# A nanobody against a CoA-binding domain-containing protein

A glutamate on one of the target's helices anchored the modelled site, forming hydrogen bonds with the backbone of the nanobody's CDR2 loop. Around it lay hydrophobic side chains and, farther off, a loop bearing arginine and lysine. The target was a eukaryotic CoA-binding domain-containing protein. All structures, and all judgments of whether binding rose, fell or held, came from computation rather than measurement.

Target sequence: MLLARPLPLLVALTSSLHGSRIAMCATAGEDMLRQPTWAVIGDVLHPRKPARAVAERLEALGKTVVRVNPRVKPGTDPHGVIFRSLRDAAAKSDIDVVDLIINPRDGLVQMEHAAALGIKSAFVQPGAGSDEILALCEREGIAVHEGCVLRET

Starting nanobody: DVQLVESGGGLVQPGGSLRLSCAASGFTFSEYIMGWFRQAPGKEREFIGAITPLFGSTYYEVSEKGRFTISRDNSKNTLYLQMNSLRPEDTAVYYCAAGENFDEDAEDWYWGQGTLVTVSS

Structure prediction before any mutation:
Amino acid sequence: MLLARPLPLLVALTSSLHGSRIAMCATAGEDMLRQPTWAVIGDVLHPRKPARAVAERLEALGKTVVRVNPRVKPGTDPHGVIFRSLRDAAAKSDIDVVDLIINPRDGLVQMEHAAALGIKSAFVQPGAGSDEILALCEREGIAVHEGCVLRET
Amino acid sequence: DVQLVESGGGLVQPGGSLRLSCAASGFTFSEYIMGWFRQAPGKEREFIGAITPLFGSTYYEVSEKGRFTISRDNSKNTLYLQMNSLRPEDTAVYYCAAGENFDEDAEDWYWGQGTLVTVSS
């Protein structure tokens, strides 16, 4: 399988001018990464899918992760750890951030539900975004960050 | 029990218009993608289009050329299909469907019984 090598990006950033960084505001992504409870929406159990890796990375960072997959088939979740809907997940946990890692057409539906549930933050993984999703988030006051958890943590 | 009941089908002349309705019950209508499919005699069922649960974004199969409009009224648990400029090749049984995702495979949708539309002189 592919070997992932983390870039020493943080080391390069910390060697920059500290005084000028004091005046800077945190990005939406940095604010989201401080939040404790995440809903990861995608194929979260498949060993070769990035959604599983994202969910595991967030758990390793101490986050509470609820796993949501509207396409989950009977018998593929023998331990019952996957919610089929964001609504069911939100009934069990207060969700701070939706991590969207699903095709954009299905993702738009998930963001409609996130808006109706009052979730205020969306971390949109590569390939999961669309103009429609961004417009929805702007209209509904959902902070959005387009990024990659695995590269930014 | 999930129920989807289509209505509004019938005989219409070419160039005419027809509005189909689908009454839904037995589920939380506002949480589902709603869609329309049709099946002409001797052909496979084909996707017409779908509409998202809350904000009403629509997706149409390219072949429709803007003649069909999907809408929904969540307060009435009702889905609509407005069909304009009808042609004889639009003759089919029209099916209302409810889904949790945009998988176009028939087995992932809940289906109505269908309503027949006949476009003929």

Residues are numbered sequentially along each chain, not by an antibody scheme. Each round made replacements in the parent, the best design up to that point.

## CDR2 and CDR3 against the helical face

Round 1 made the CDR2 replacement T52S, and computed binding went down sharply. The binder's Thr52 had rested against target Val109 and hydrogen-bonded to the helical glutamate, Glu112. Serine keeps the hydroxyl but lacks the methyl group, so lost packing may have contributed, although the variant could not be placed reliably on the target.

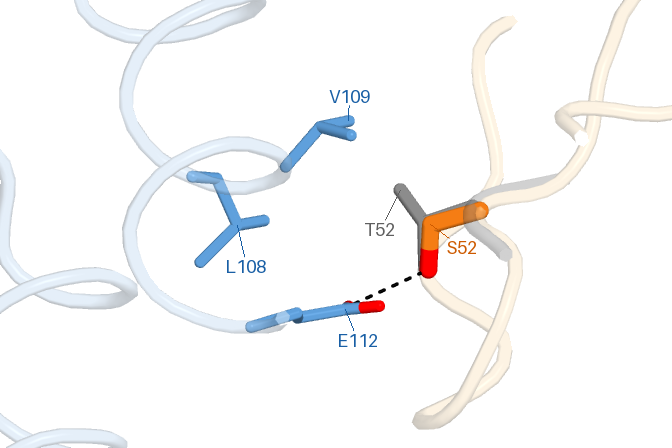
T52S beside target Val109 and Glu112, with the old side chain gray, the new one orange and target residues blue. Here and below, any dashes link polar atoms that lie close in one sampled model; only those that persist from model to model count as bonds in the text.

Round 2 combined S30T, F55Y and F102V, one in each CDR, and computed binding fell steeply. The binder's Ser30 had made no lasting contact, but Phe55 had lain against target Glu112, Ala115, Leu136 and Glu140, and Phe102 against Arg105, Asp106 and Val109. Altering either ring could have disturbed that packing, but no dependable complex emerged.

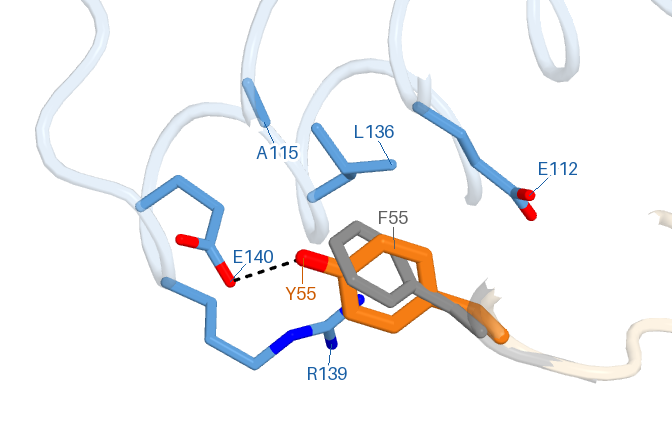
F55Y among target Glu112, Ala115, Leu136 and Glu140.

With T52K, N101E and F102W in round 3, computed binding dropped far below the parent's. The binder's Asn101 had touched target Arg71, while Thr52 and Phe102 shared Val109. Larger side chains may have crowded that valine, though the binding mode was uncertain and no single replacement could be blamed.

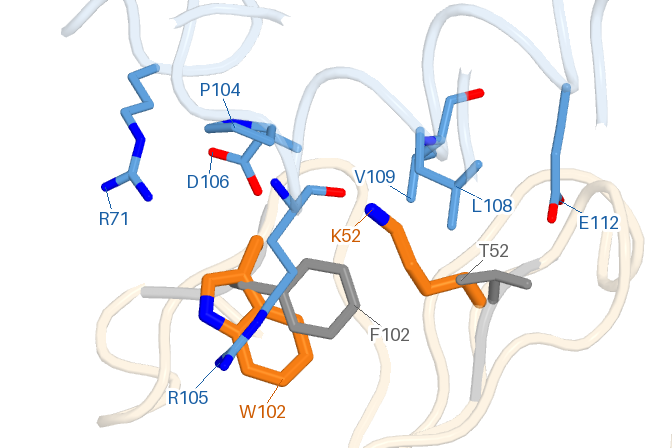
F102W and T52K near target Asp106, Val109 and Glu112, with the variant overlaid on the parent's pose.

Round 4 tried F102Q alone, and computed binding went down heavily. The binder's ring had covered target Arg105, Asp106 and Val109, with a backbone hydrogen bond to Asp106. The variant found no convincing position, probably because flexible, polar glutamine could not supply a ring's broad packing surface.

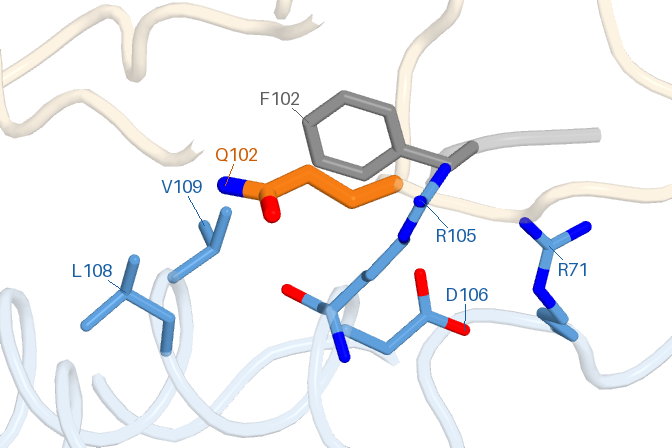
F102Q beside target Arg105, Asp106 and Val109.

F55N, in round 5, also sent computed binding far down. The binder's Phe55 had reached target Ala115 and Leu136, a hydrophobic patch flanked by glutamates. Asparagine was presumably too short and polar to cover it, and no trustworthy structure resulted.

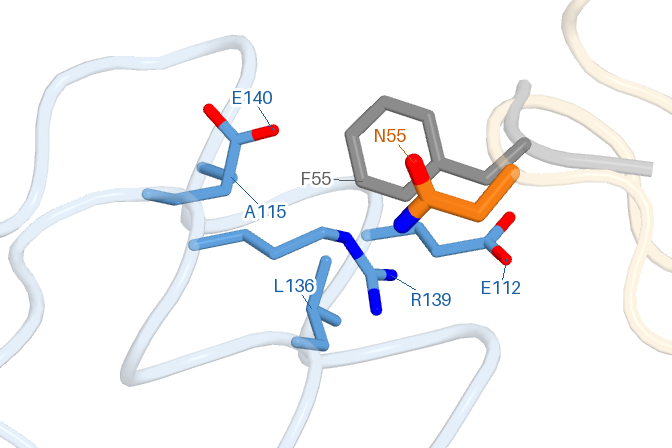
F55N near target Glu112, Ala115 and Leu136.

Round 6 put T52Y, G56Y and Y59Q into CDR2, with a large fall in computed binding. The binder's Thr52 had bonded to target Glu112, Gly56 had grazed it, and Tyr59 had leaned on Arg105. Added bulk or the missing ring could explain the loss, but the variant's placement was unresolved. The starting design remained the parent.

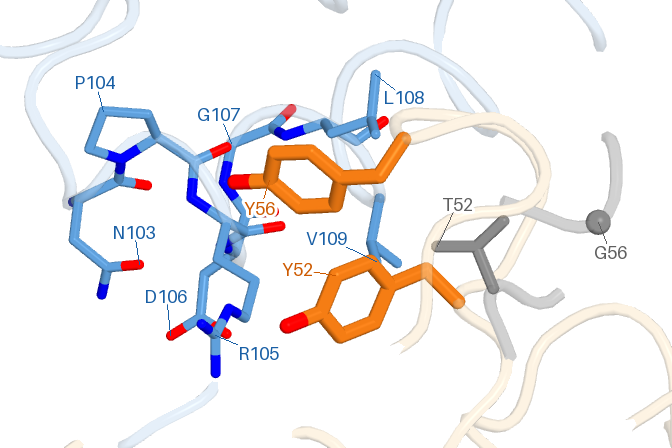
G56Y and T52Y near target Arg105, Leu108 and Val109, with the variant superimposed on the parent's pose.

## The CDR2 tip and the charged edge of CDR3

Round 7 introduced L54I, D103S and D108T, and computed binding went up. Like leucine, the binder's Ile54 touched target Glu112 and hydrogen-bonded to it through the backbone. In CDR3, Ser103 and Thr108 gave up the aspartates' salt bridges to target Arg71 and Lys73, respectively. Exposed salt bridges often contribute little, but the contacts did not explain the gain. All three replacements passed into the new parent.

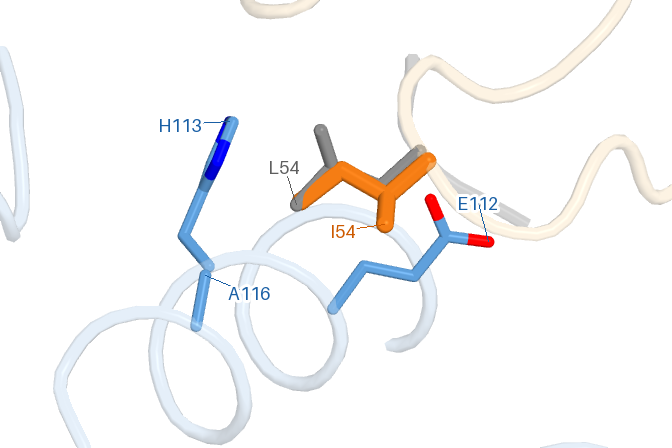
L54I beside target Glu112, His113 and Ala116.

Round 8 applied T52S to this parent, and computed binding went down sharply. The binder's Ser52 kept the hydrogen bond to target Glu112 but lost Val109. The nanobody shifted, with Pro53 leaving target His113 and Phe55 leaving Ala115. In this background, threonine's methyl group seemed to help seat the loop.

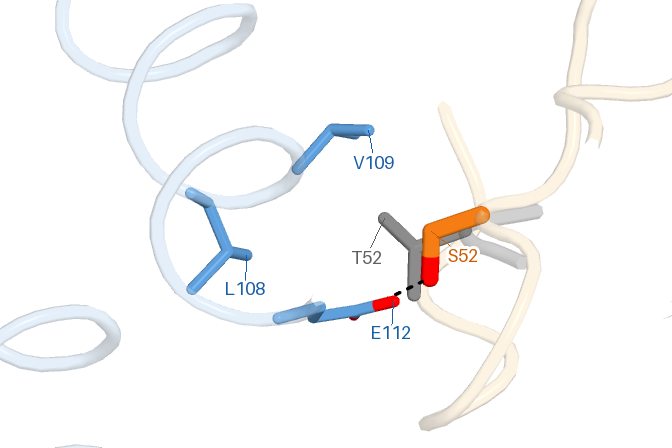
T52S with target Leu108, Val109 and Glu112.

After D105G in round 9, computed binding went down. The binder's Asp105, in CDR3, had formed a salt bridge with target Lys73, whereas glycine made no persistent contact. The lost charge pair, or a floppier loop, probably accounted for the decline.

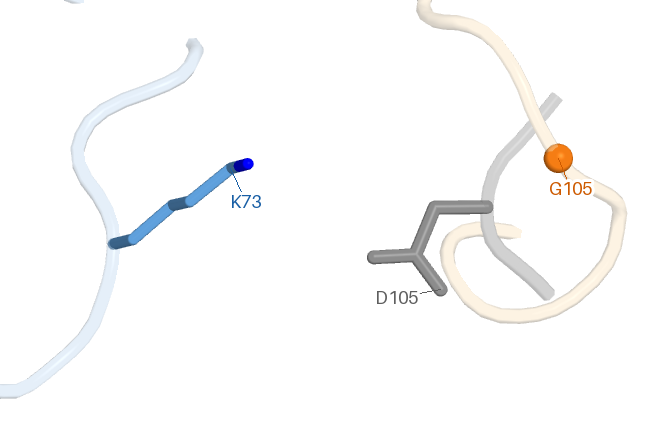
D105G opposite target Lys73.

Round 10 brought T52R, P53H and Y59W, and computed binding fell a long way. The binder's Thr52 and Pro53 had sat against target Val109, the proline also touching His113, and Tyr59 had met Arg105. Every replacement added bulk, and removing proline may have loosened the turn, but no reliable pose was available to check this.

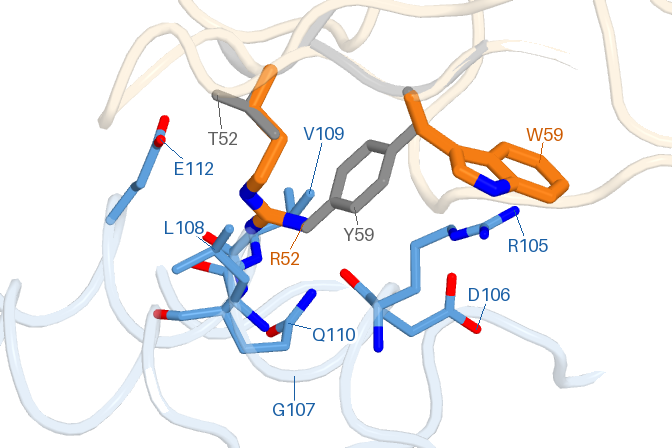
T52R and Y59W near target Arg105, Val109 and Glu112, with the variant overlaid on the parent's pose.

In round 11, I54R drove computed binding steeply down. Arginine might look like a natural partner for target Glu112, but the binder's Ile54 had engaged that residue through backbone and packing. The variant had no well-defined placement, suggesting that a compact hydrophobic side chain suited this spot better.

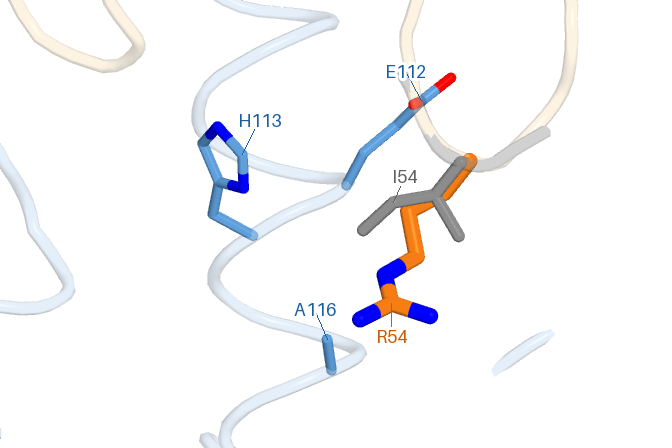
I54R near target Glu112, His113 and Ala116, with the variant placed on the parent's pose.

## CDR3 along the target's basic loop

Round 12 joined T52S with N101S and E104R, and computed binding went up. The binder's Ser52 again held target Glu112 without touching Val109. Ser101 kept asparagine's contact with target Arg71 and its hydrogen bond to the Pro70 backbone, and now also packed against Pro70, as did the binder's Glu100. Arg104 replaced a glutamate with no stable contact and lay near target Arg105, an apparently unfavorable pairing.

Because T52S alone had lowered computed binding in the same parent, one or both CDR3 replacements presumably compensated, perhaps through a closer fit at Pro70. This variant became the parent.

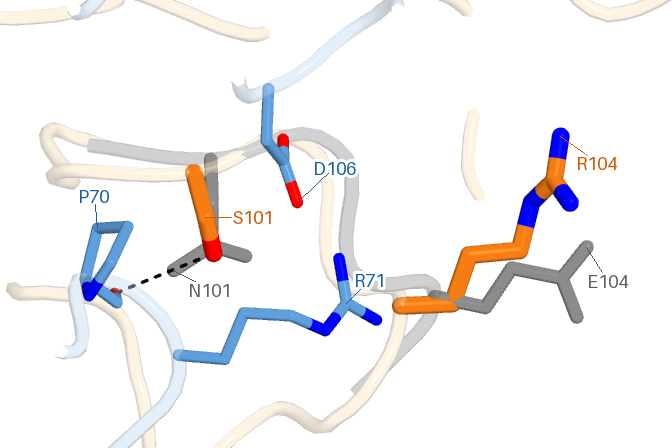
N101S and E104R near target Pro70, Arg71 and Asp106.

E31D, S101Y and S103T followed in round 13, and computed binding went far down. In CDR1, the binder's Asp31 kept the salt bridge to target Arg87 but lost the backbone hydrogen bond. Tyr101 still touched target Pro70 and Arg71 without bonding to the Pro70 backbone, and Thr103 lost a faint contact with Arg71. The binder's Glu100 also switched its salt bridge from target Arg87 to Arg84. The missing hydrogen bonds were plausible causes, though the replacements were not tested separately.

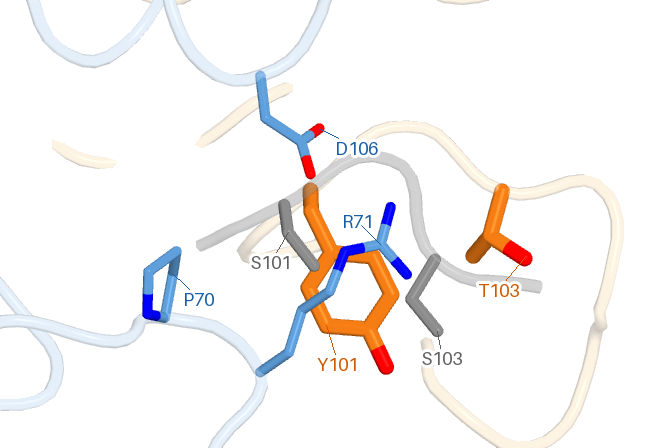
S101Y and S103T near target Pro70, Arg71 and Asp106.

## Side chains along the Glu112 helix

Round 14 made S57T in CDR2, and computed binding stayed about level. Both serine and threonine only brushed target Leu108 and Glu112, so the extra methyl group apparently had little to act on. The parent kept Ser57.

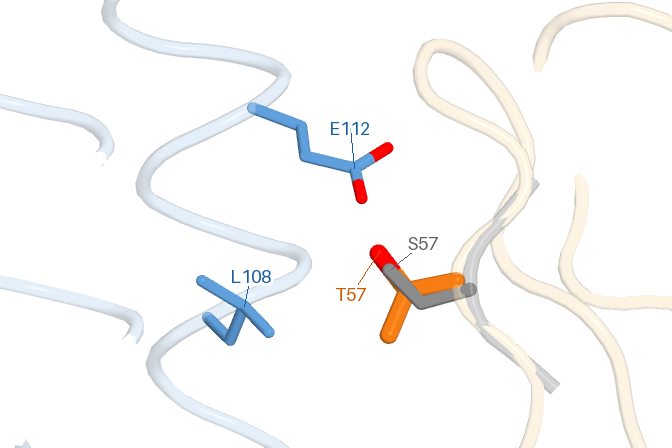
S57T near target Leu108 and Glu112.

With F102Y in round 15, computed binding went up. The binder's Tyr102 preserved the packing against target Arg105, Asp106 and Val109 and the backbone hydrogen bond to Asp106. Elsewhere in CDR3, Asp105 gained packing and a salt bridge with target Lys73, while Glu107 moved from Lys73 to Pro74. No new hydrogen bond appeared for the hydroxyl, so the benefit may have come from this adjustment of the loop. Unlike glutamine, tyrosine added polarity while retaining the ring. It was carried forward.

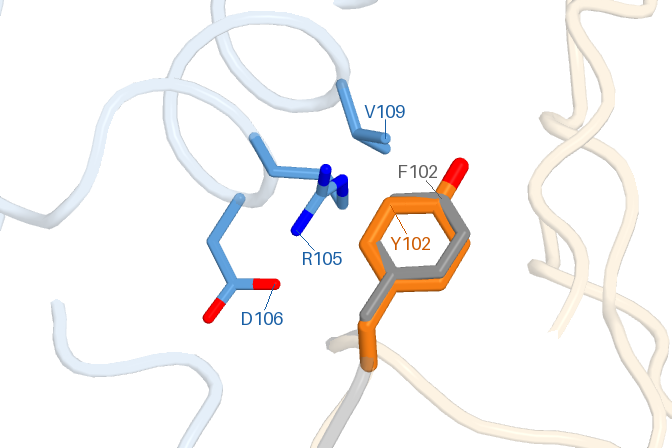
F102Y against target Arg105, Asp106 and Val109.

Round 16 tried I54R in the updated parent, and computed binding dropped sharply. The binder's Arg54 left target Glu112 for a salt bridge with Asp94 and hydrogen bonds to the backbone of Ala90 and Ser93. The nanobody moved, and its Ser52 and Phe55 lost their bonds to Glu112. The new contacts evidently did not repay the displacement of CDR2.

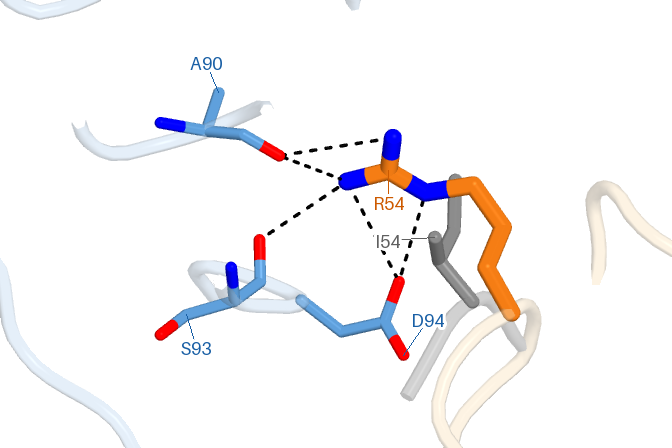
I54R near target Ala90, Ser93 and Asp94, with the parent overlaid on the new pose.

Round 17 made F55E, and computed binding went down by a wide margin. The binder's Glu55 gained a salt bridge with target Arg139 but lost the ring's contacts with Leu136 and Glu140 and placed negative charge beside Glu112. The hydrogen bonds from CDR2 positions 52, 54 and 55 to Glu112 disappeared. As with asparagine, lost hydrophobic cover was a likely cause, here compounded by repulsion.

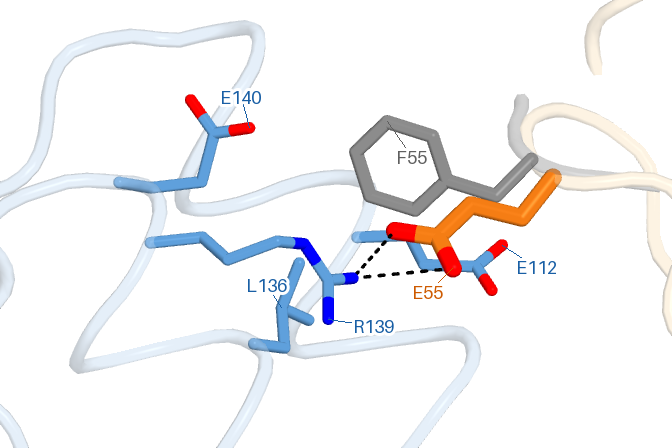
F55E among target Glu112, Leu136, Arg139 and Glu140.

## The interface as a whole

The best design came from round 15 and carried T52S, L54I, N101S, F102Y, D103S, E104R and D108T. Its computed binding was far above the starting design's, and its interface was predicted with confidence.

Final nanobody: DVQLVESGGGLVQPGGSLRLSCAASGFTFSEYIMGWFRQAPGKEREFIGAISPIFGSTYYEVSEKGRFTISRDNSKNTLYLQMNSLRPEDTAVYYCAAGESYSRDAETWYWGQGTLVTVSS

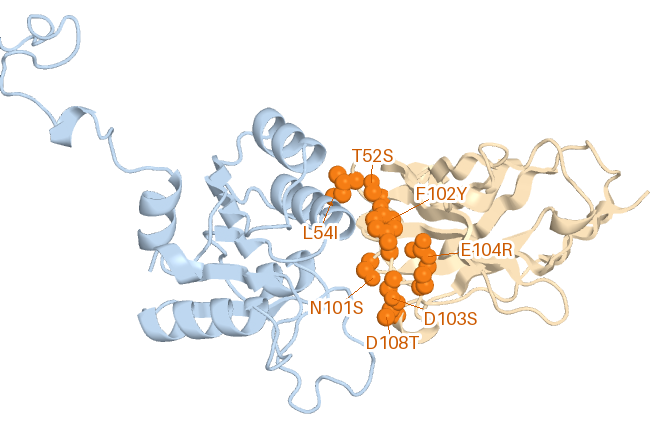
The final complex, with the target pale blue, the binder pale orange and side chains that differ from the start as orange spheres.

The predictions favored a CDR2 that offered target Glu112 a small hydroxyl side chain at binder position 52 and the backbone of positions 54 and 55. Position 54 suited isoleucine or leucine, and position 55 suited phenylalanine reaching target Leu136. Serine at 52 was favored only alongside the CDR3 replacements. At binder position 102, they favored a ring across target Arg105, Asp106 and Val109, with tyrosine ahead of phenylalanine.

Around this core, the favored binder set Glu31 against target Arg87, Ser101 against Pro70 and Asp105 against Lys73, although only the aspartate was tested alone. The predictions argued against arginine at 54, asparagine or glutamate at 55, glutamine at 102 and glycine at 105. Less certainly, since it always came with other replacements, they also argued against a bulky side chain at 52.